# A nanobody on the acidic face of a DUF7344 protein

The starting design is a nanobody that rests all three CDR loops on a DUF7344 domain-containing protein from Halorientalis, covering two helical stretches and the loop between them. Nothing here was measured in a lab: the structures are computed, and so is every outcome.

Target, possibly one domain of the protein: MTPREYESDGRGLDSTADPSFDRWLELLAHRDRRLVLSTLAENGDERIPVSVLSDEVARERGDDVNPEAVLIDLHHVHLPKLSREDIIEYDPEESLVTYRGHDGLERCLRAVQDAAAD

Starting binder: QVQLQESGGGLVQAGGSLRLSCATSTHISSRDIMAWFRQAPGKEREFVAVLHVGSGFTDYANSVKNRFTISRDNAKNTVYLQMNSLKPEDTAVYYCAAGTRAGRLYRPSGYDNWGQGTQVTVSS

Modelled complex:
């Protein structure tokens, strides 16, 4: 064990030294996952249907995006990935999502969205 | 800036039915989230029903499930709340609300536009 004395304790490098940071970046690497997280982060702890999420993602992506195709990808790829990282509770049988969140992930999400808006 | 106007309130005996209407000044689009809230004297405004137009999703407060139904008629730019098996506890001013924020379906803060309200009084 190397003491953090060599780490110059005053710089606050927790986010770059945090093993979860690379996992958060992976979660944020997909536009549809960012759109889902943005919708959920505004939620007041209520469960939200996957059909509502798929419609919101399709709407934000553009007029010719099919919500049913988005719904399939949410169920098979995106929601399981977010659930494995404990960011959401995902009930595939009821098609419901509850946001658990993570402050670090949400800070990263806001930064990415601010950069994309420029 | 959609304008909302509720109608259909009134006095009804317990066990009776009413249908509230909410006329909208603009076409109800797939981006819209329409909801009904109610407020009894001395209490905070509480959620009653929601319709997410794009997905067709609807949901209800536990106290009104299986008794109330939210629906819409786009040709008339109108949202409805059918209220069956009314109870004295349903007495309140009912408000129609409109917004576009799918992350806040159940909270008044999720809604940007509100009607003036219509009184529903259920006698025992």
């Amino acid at each position: 064990m190397t003491p953090r004395e060599y780490e110059s304790d005053g710089r606050g490098l927790d986010s770059t030294a945090d093993p979860s940071f690379d996992r958060w970046l992976e979660l944020l690497a997909h536009r549809d996952r960012r759109l889902v997280l943005s919708t959920l982060a505004e939620n007041g702890d209520e469960r939200i249907p996957v059909s509502v999420l798929s419609d919101e993602v399709a709407r934000e992506r553009g007029d010719d995006v099919n919500p049913e195709a988005v719904l399939i990808d949410l169920h098979h790829v995106h929601l399981p990935k977010l659930s494995r990282e404990d960011i959401i509770e995902y009930d595939p049988e009821e098609s419901l999502v509850t946001y658990r969140g993570h402050d670090g992930l949400e800070r990263c999400l806001r930064a990415v969205q601010d950069a994309a808006a420029d | 800036q959609v304008q909302l106007q509720e109608s259909g309130g009134g006095l009804v005996q317990a066990g009776g039915s009413l249908r509230l209407s909410c006329a909208t000044s603009t076409h109800i689009s797939s981006r819209d989230i329409m909801a009904w809230f109610r407020q009894a004297p001395g209490k905070e405004r509480e959620f009653v029903a929601v319709l997410h137009v794009g997905s067709g999703f609807t949901d209800y407060a536990n106290s009104v499930k299986n008794r109330f139904t939210i629906s819409r008629d786009n040709a008339k730019n109108t949202v409805y709340l059918q209220m069956n098996s009314l109870k004295p506890e349903d007495t309140a001013v009912y408000y129609c609300a409109a917004g576009t924020r799918a992350g806040r379906l159940y909270r008044p803060s999720g809604y940007d536009n509100w009607g003036q309200g219509t009184q529903v009084t259920v006698s025992s």

Numbering is sequential along each chain, not by an antibody scheme. In the binder's CDR1, R31 lies against target R59. In CDR2, H52, S55 and F57 gather around target V52, while CDR3 reaches target E42, N43, E46 and E56. Each trial edits the binder from the running best, initially this design, and edits carry forward only where I say so.

## CDR2 and the flanking loops

Trial 1 is F57Y, adding a hydroxyl to a ring that rests on target P49 and V52. The variant is predicted to be about as good a binder as the running best. Tyrosine keeps both contacts, so the hydroxyl probably adds little. Elsewhere, a backbone hydrogen bond between binder G103 and target N43 disappears.

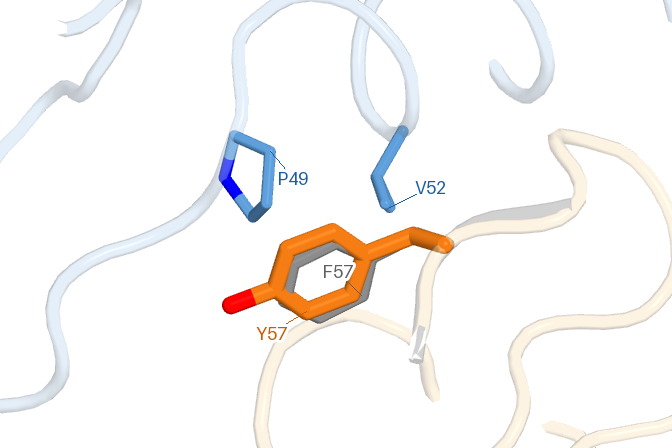
F57Y beside target P49 and V52, with the old side chain gray, the new one orange and target residues blue. These views use one predicted model apiece and draw its polar contacts as dashes; a bond that most other predictions lack is treated as absent in the text.

Trial 2 is H52Y/Y106K. The histidine touches target V52 and D55 and hydrogen-bonds to E56, while the tyrosine leans on target E46. I'd call the pair a loser for predicted binding. The model finds no reliable placement for it. Crowding at binder position 52 or loss of the ring at 106 could be responsible.

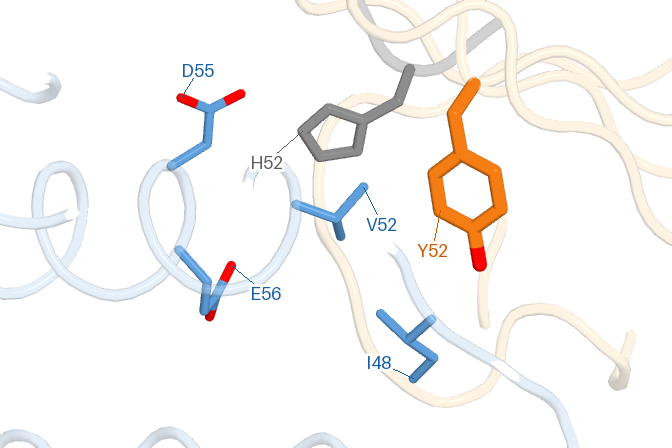
H52Y with target I48, V52, D55 and E56.

Trial 3, R31N/H52L, removes the arginine lying against target R59 and the histidine bonded to target E56. Built from the running best, this variant is modelled as much the weaker binder. Its position on the target is uncertain. Relieving a like-charge pairing ought to help, so I suspect the leucine, whose side chain cannot hydrogen-bond, though the edits are not separated.

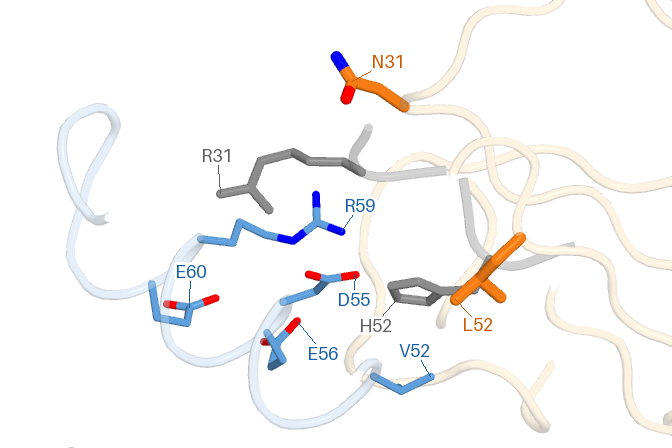
R31N/H52L with target V52, D55, E56 and R59.

Trial 4, H52A/R107S, trims the same histidine away from target V52, D55 and E56 and replaces an arginine with no stable target contact. It is expected to weaken binding greatly. No dependable complex emerges, plausibly because alanine supplies neither the ring's packing nor its hydrogen bond.

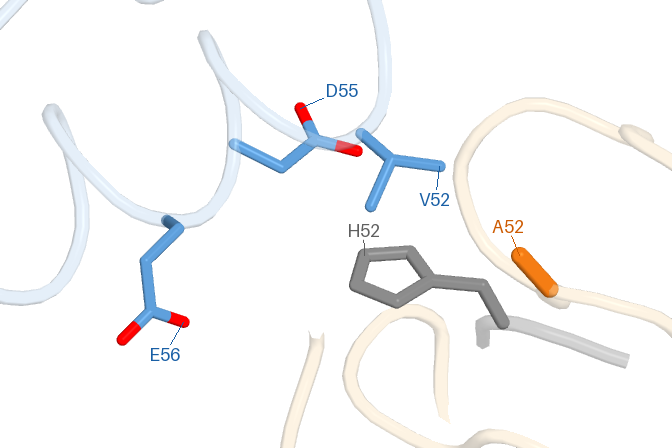
H52A with target V52, D55 and E56.

Trial 5 is A102F/G103S. The alanine sits on target E56, and the glycine backbone bonds to target N43. The variant is predicted to be a far worse binder than the running best. Without a trustworthy structure, I can only infer that this part of CDR3 lies too close to the target for so much added bulk.

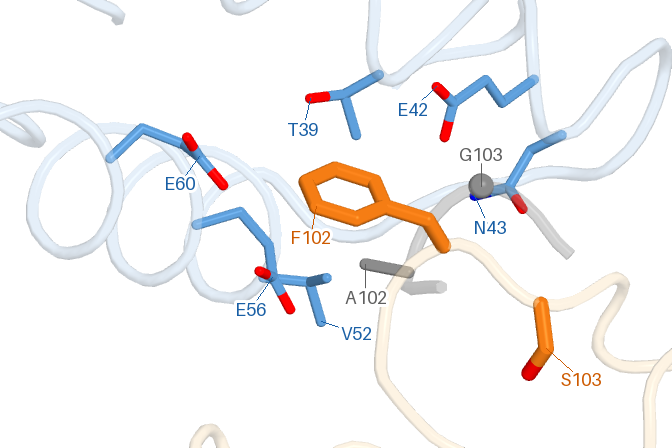
A102F/G103S with target T39, E42, N43 and E56.

Trial 6 is D32Y/F57W. The aspartate has no consistent partner, and the phenylalanine covers target P49 and V52. I'd call this a big winner for predicted binding, and both edits carry forward. The nanobody shifts: its W57 rests on target P49, its R31 moves from target R59 to D55, and its H52 gives up the bond to target E56 while gaining one to S51. Binder Y32 makes no lasting contact. The broader ring may seat better, or losing a negative charge may suit this acidic surface, but neither edit can take sole credit.

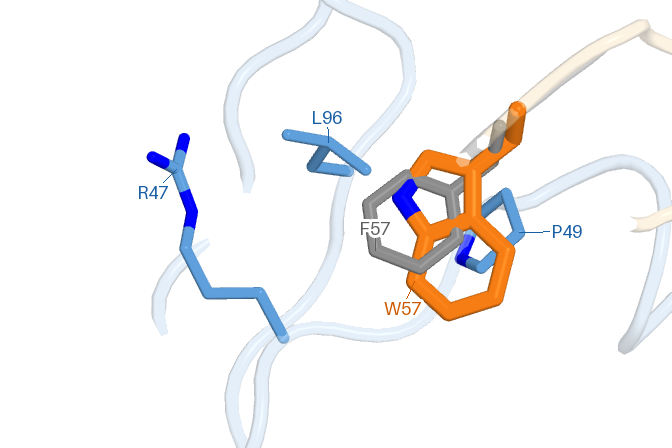
F57W, with the old binder laid onto the new pose, near target R47, P49 and L96.

## The target's helices

Trial 7 is R101K/G103N. In the shifted pose, the arginine is near target R59, and the glycine grazes target T39, E42 and N43. The variant comes out as the weaker binder in the model. The lysine now presses on R59, still positive against positive, and the asparagine meets E42. These added contacts may amount to repulsion and crowding.

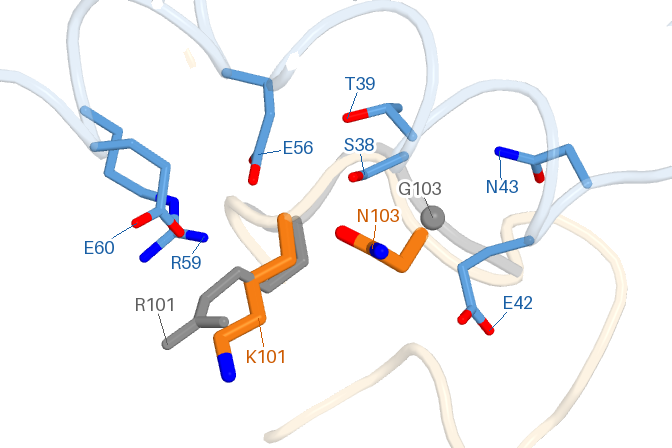
R101K/G103N with target E42, N43, E56, R59 and E60.

Trial 8, A102V, changes only the alanine, which touches target V52 and E56 and bonds through its backbone to N43 and E56. The edit is expected to weaken binding sharply. Valine additionally reaches target T39, but both backbone bonds go and the pose shifts. The branched side chain probably props the loop away from its partners.

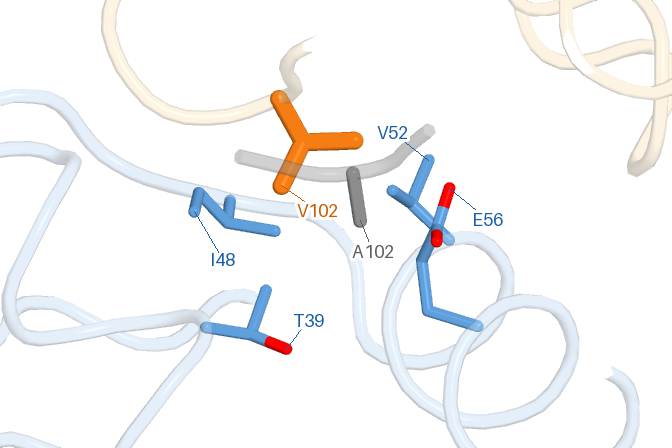
A102V with target T39, I48, V52 and E56.

Trial 9 is S30T/H52Y. The serine just brushes target D55, while the histidine bonds to target S51 and D55 and lies against S51 and V52. The variant is computed to be a far worse binder than the running best. It cannot be placed with confidence. As in trial 2, tyrosine may be too long for the site, though again it comes with another edit.

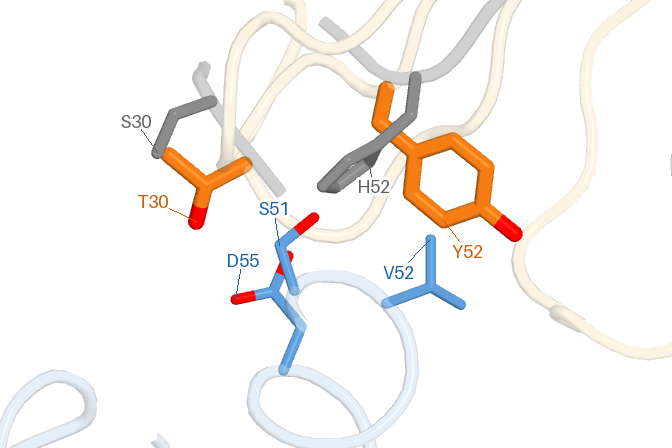
S30T/H52Y with target S51, V52 and D55.

Trial 10, L105D, replaces a leucine that contacts target I48 and makes a backbone bond to N43. I'd call it a heavy loser for predicted binding. The model settles on no clear arrangement. A carboxylate likely suits neither the hydrophobic isoleucine nor the acidic surroundings.

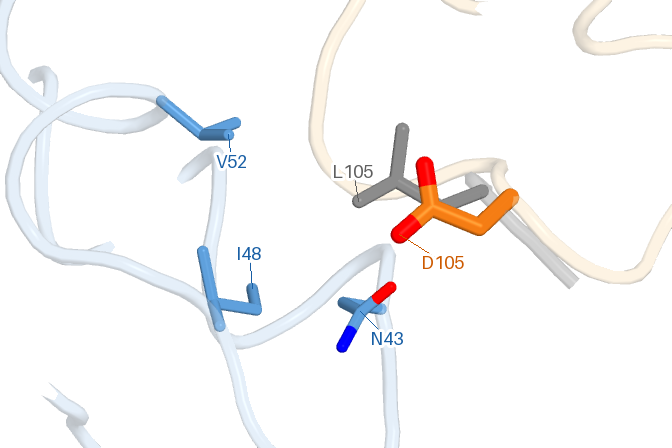
L105D with target N43, I48 and V52.

## Around target D55 and R59

Trial 11 is R31K/Y106F. The arginine lies on target D55, and the tyrosine rests on target E46 while bonding to the backbone of R47. The variant is modelled as the stronger binder and becomes the running best. Binder F106 covers target E46 and I48, and the backbones of binder K31 and T100 bond to target R59. Binder W57 regains target V52, although binder H52 loses its hydrogen bonds. Better hydrophobic packing and the engagement of R59 could each contribute, and I cannot divide the credit between the edits.

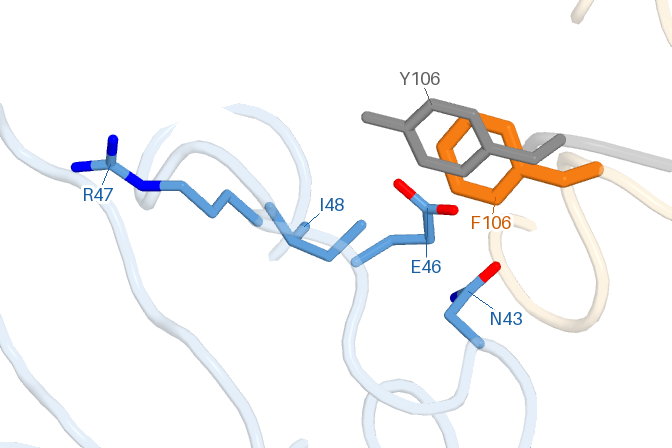
Y106F with target N43, E46, R47 and I48.

Trial 12, G54A, adds a methyl group to a glycine that skims target D55. It is expected to improve binding, and it carries forward. Alanine itself only grazes target D55 and R59, but binder S30 gains a backbone bond to R59 and binder H52 bonds to D55 again. The benefit looks indirect, perhaps from a less flexible CDR2 that positions its neighbors better.

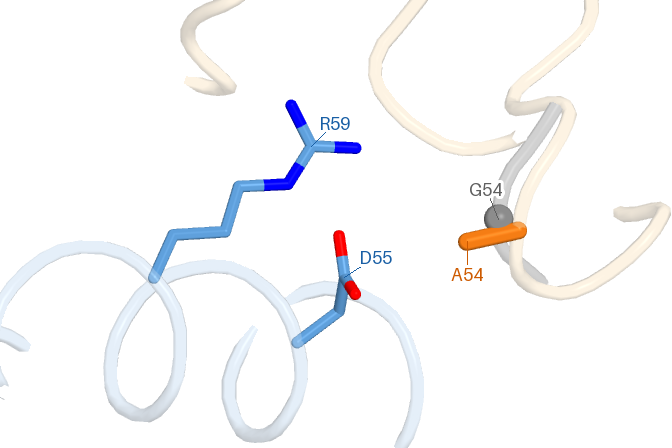
G54A with target D55 and R59.

Trial 13 is H52L/R104Y. The histidine touches target V52 and bonds to D55, while the arginine lies along target E42 with its backbone bonded to N43. The variant is predicted to be a far worse binder than the running best. Tyrosine preserves the arginine's contacts, whereas leucine keeps only V52, and binder S30 and T100 both release target R59. That points toward the missing histidine, although the lost positive charge may also matter.

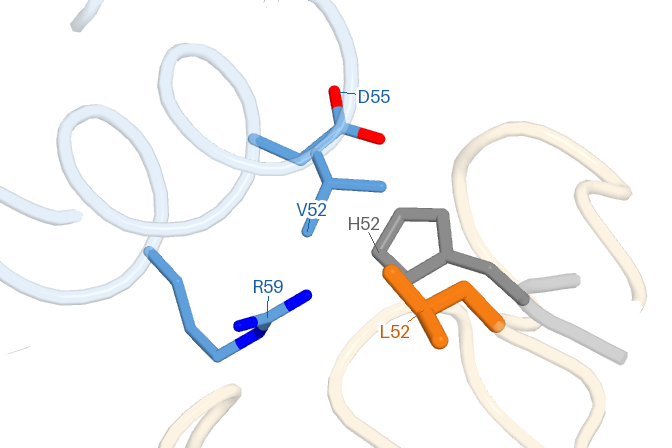
H52L with target V52, D55 and R59.

Trial 14, R101N, removes an arginine that by now forms salt bridges with target E56 and E60. I'd call it a loser for modelled binding. Asparagine scarcely reaches target E56 and R59, and binder S30 loses its bond to R59. The position seems to need a long, charged side chain to engage the glutamates.

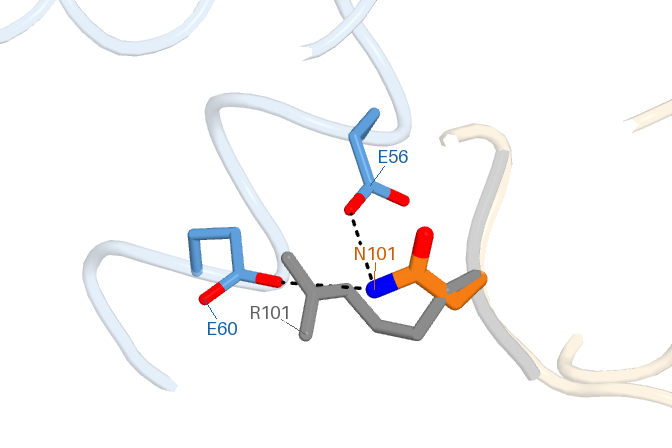
R101N with target E56 and E60.

Trial 15, S55D, changes a serine in light contact with target S51 and V52. Built from the running best, the variant is predicted to be the weaker binder. The new aspartate bonds to target S51 and binder F106 gains target N43, so the contacts do not explain the result. My guess is that another negative charge is costly near this acidic helix.

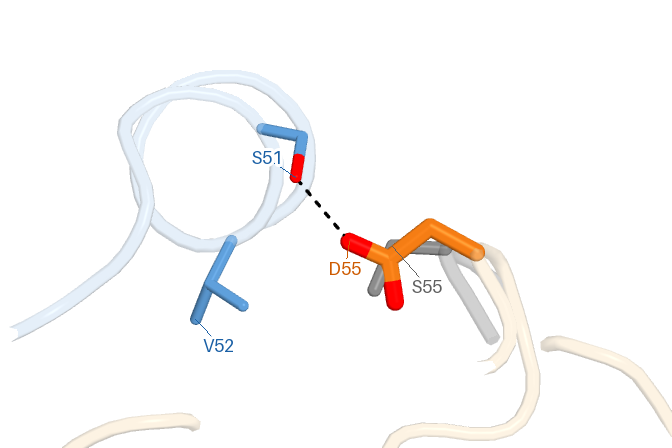
S55D with target S51 and V52.

## CDR3 over target N43

Trial 16 is A102H/G103N. The alanine backbone bonds to target N43 and E56, and the glycine lightly meets target T39, E42 and N43. The pair is expected to weaken binding. Histidine keeps those bonds and spreads over target V52, D55 and E56, while asparagine contacts T39 and E56. However, binder S30 and K31 let go of target R59, suggesting that bulk in CDR3 is accommodated at CDR1's expense.

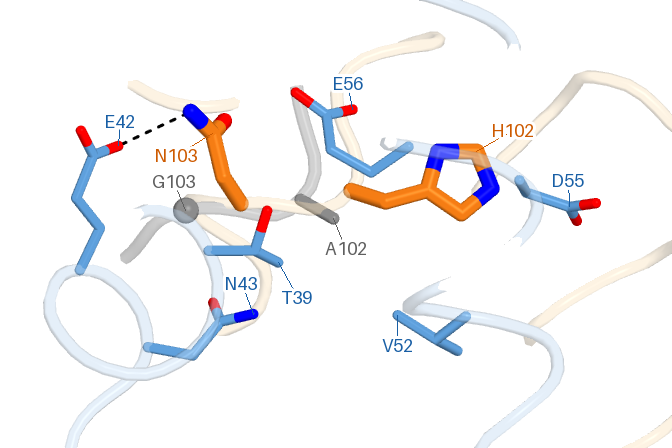
A102H/G103N with target T39, N43, V52, D55 and E56.

Trial 17, A102F/R104H, replaces that alanine on target E56 along with the arginine on target E42. The variant is computed to be a much worse binder than the running best. The histidine backbone bonds to target E42 and N43. Phenylalanine touches target T39, V52 and E56 but loses the alanine's backbone bonds, just as valine did, which makes it the likelier cause.

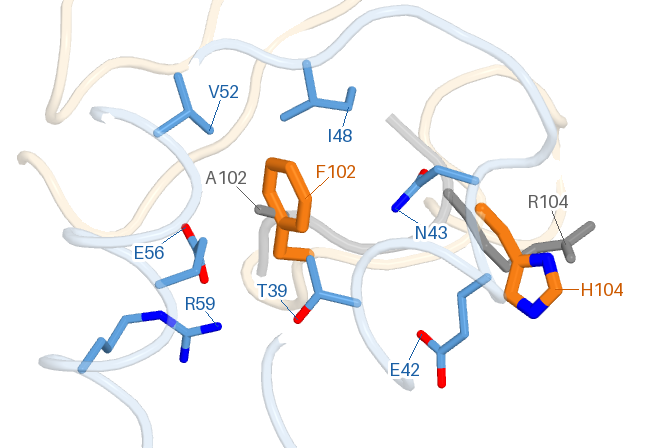
A102F/R104H with target T39, E42, N43, V52 and E56.

Trial 18 is G103A/F106W. The glycine grazes target T39, E42 and N43, and the phenylalanine covers target E46 and I48. I'd call the pair about neutral for predicted binding, and it is not kept. Alanine meets target E42, tryptophan extends to N43, and binder R104 gains a salt bridge and a backbone bond to E42. Binder L105 stops packing against N43, so the gains may be partly an exchange of contacts.

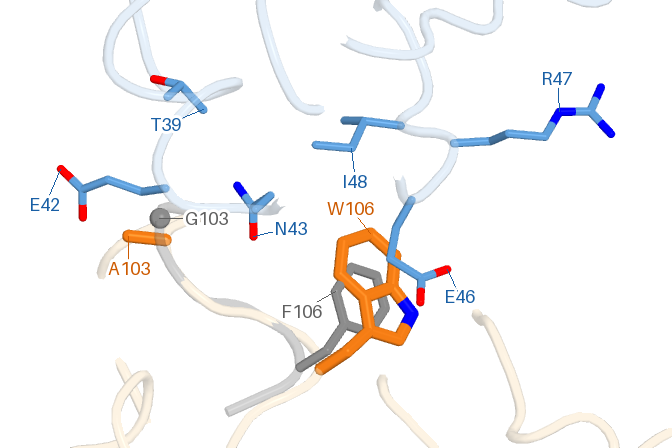
G103A/F106W with target E42, N43, E46 and I48.

## The whole interface

The best design overall comes from trial 12. It carries R31K/D32Y/G54A/F57W/Y106F, has a confidently modelled interface, and is predicted to bind far better than the start.

Final binder: QVQLQESGGGLVQAGGSLRLSCATSTHISSKYIMAWFRQAPGKEREFVAVLHVASGWTDYANSVKNRFTISRDNAKNTVYLQMNSLKPEDTAVYYCAAGTRAGRLFRPSGYDNWGQGTQVTVSS

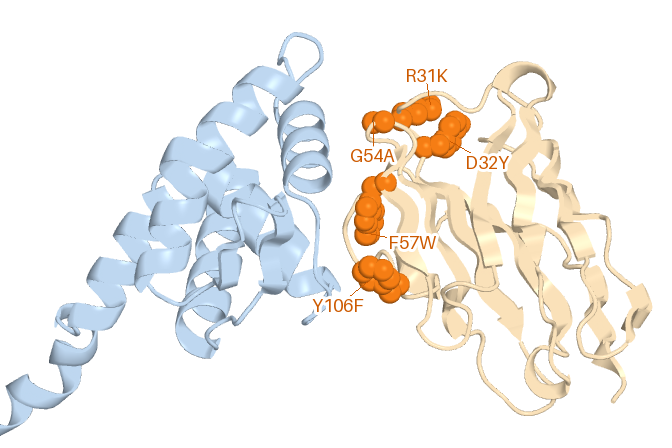
The final complex, with the target pale blue, the binder pale orange and side chains that differ from the start as orange spheres.

The predictions favor a binder that brings its backbone close to the target. Binder S30, K31 and T100 offer backbone hydrogen bonds to target R59, and binder A102, R104 and L105 do the same for target N43. That approach appears to need a small residue at binder position 102, where even valine is costly, with glycine or perhaps alanine at 103.

Among the binder's side chains, the predictions favor histidine at 52 against target V52 and D55. Every variant replacing it fares worse, though each includes a second edit. They also favor arginine at 101 for target E56 and E60, leucine over aspartate at 105, and alanine over glycine at 54. Aromatic rings suit the target's loop, with binder W57 on target P49 and binder F106 on target E46 and I48, although both arrive in paired edits.

The things to avoid, by these predictions, are new negative charges facing this acidic surface and extra bulk at binder positions 102 and 103, even when the new side chain adds contacts of its own.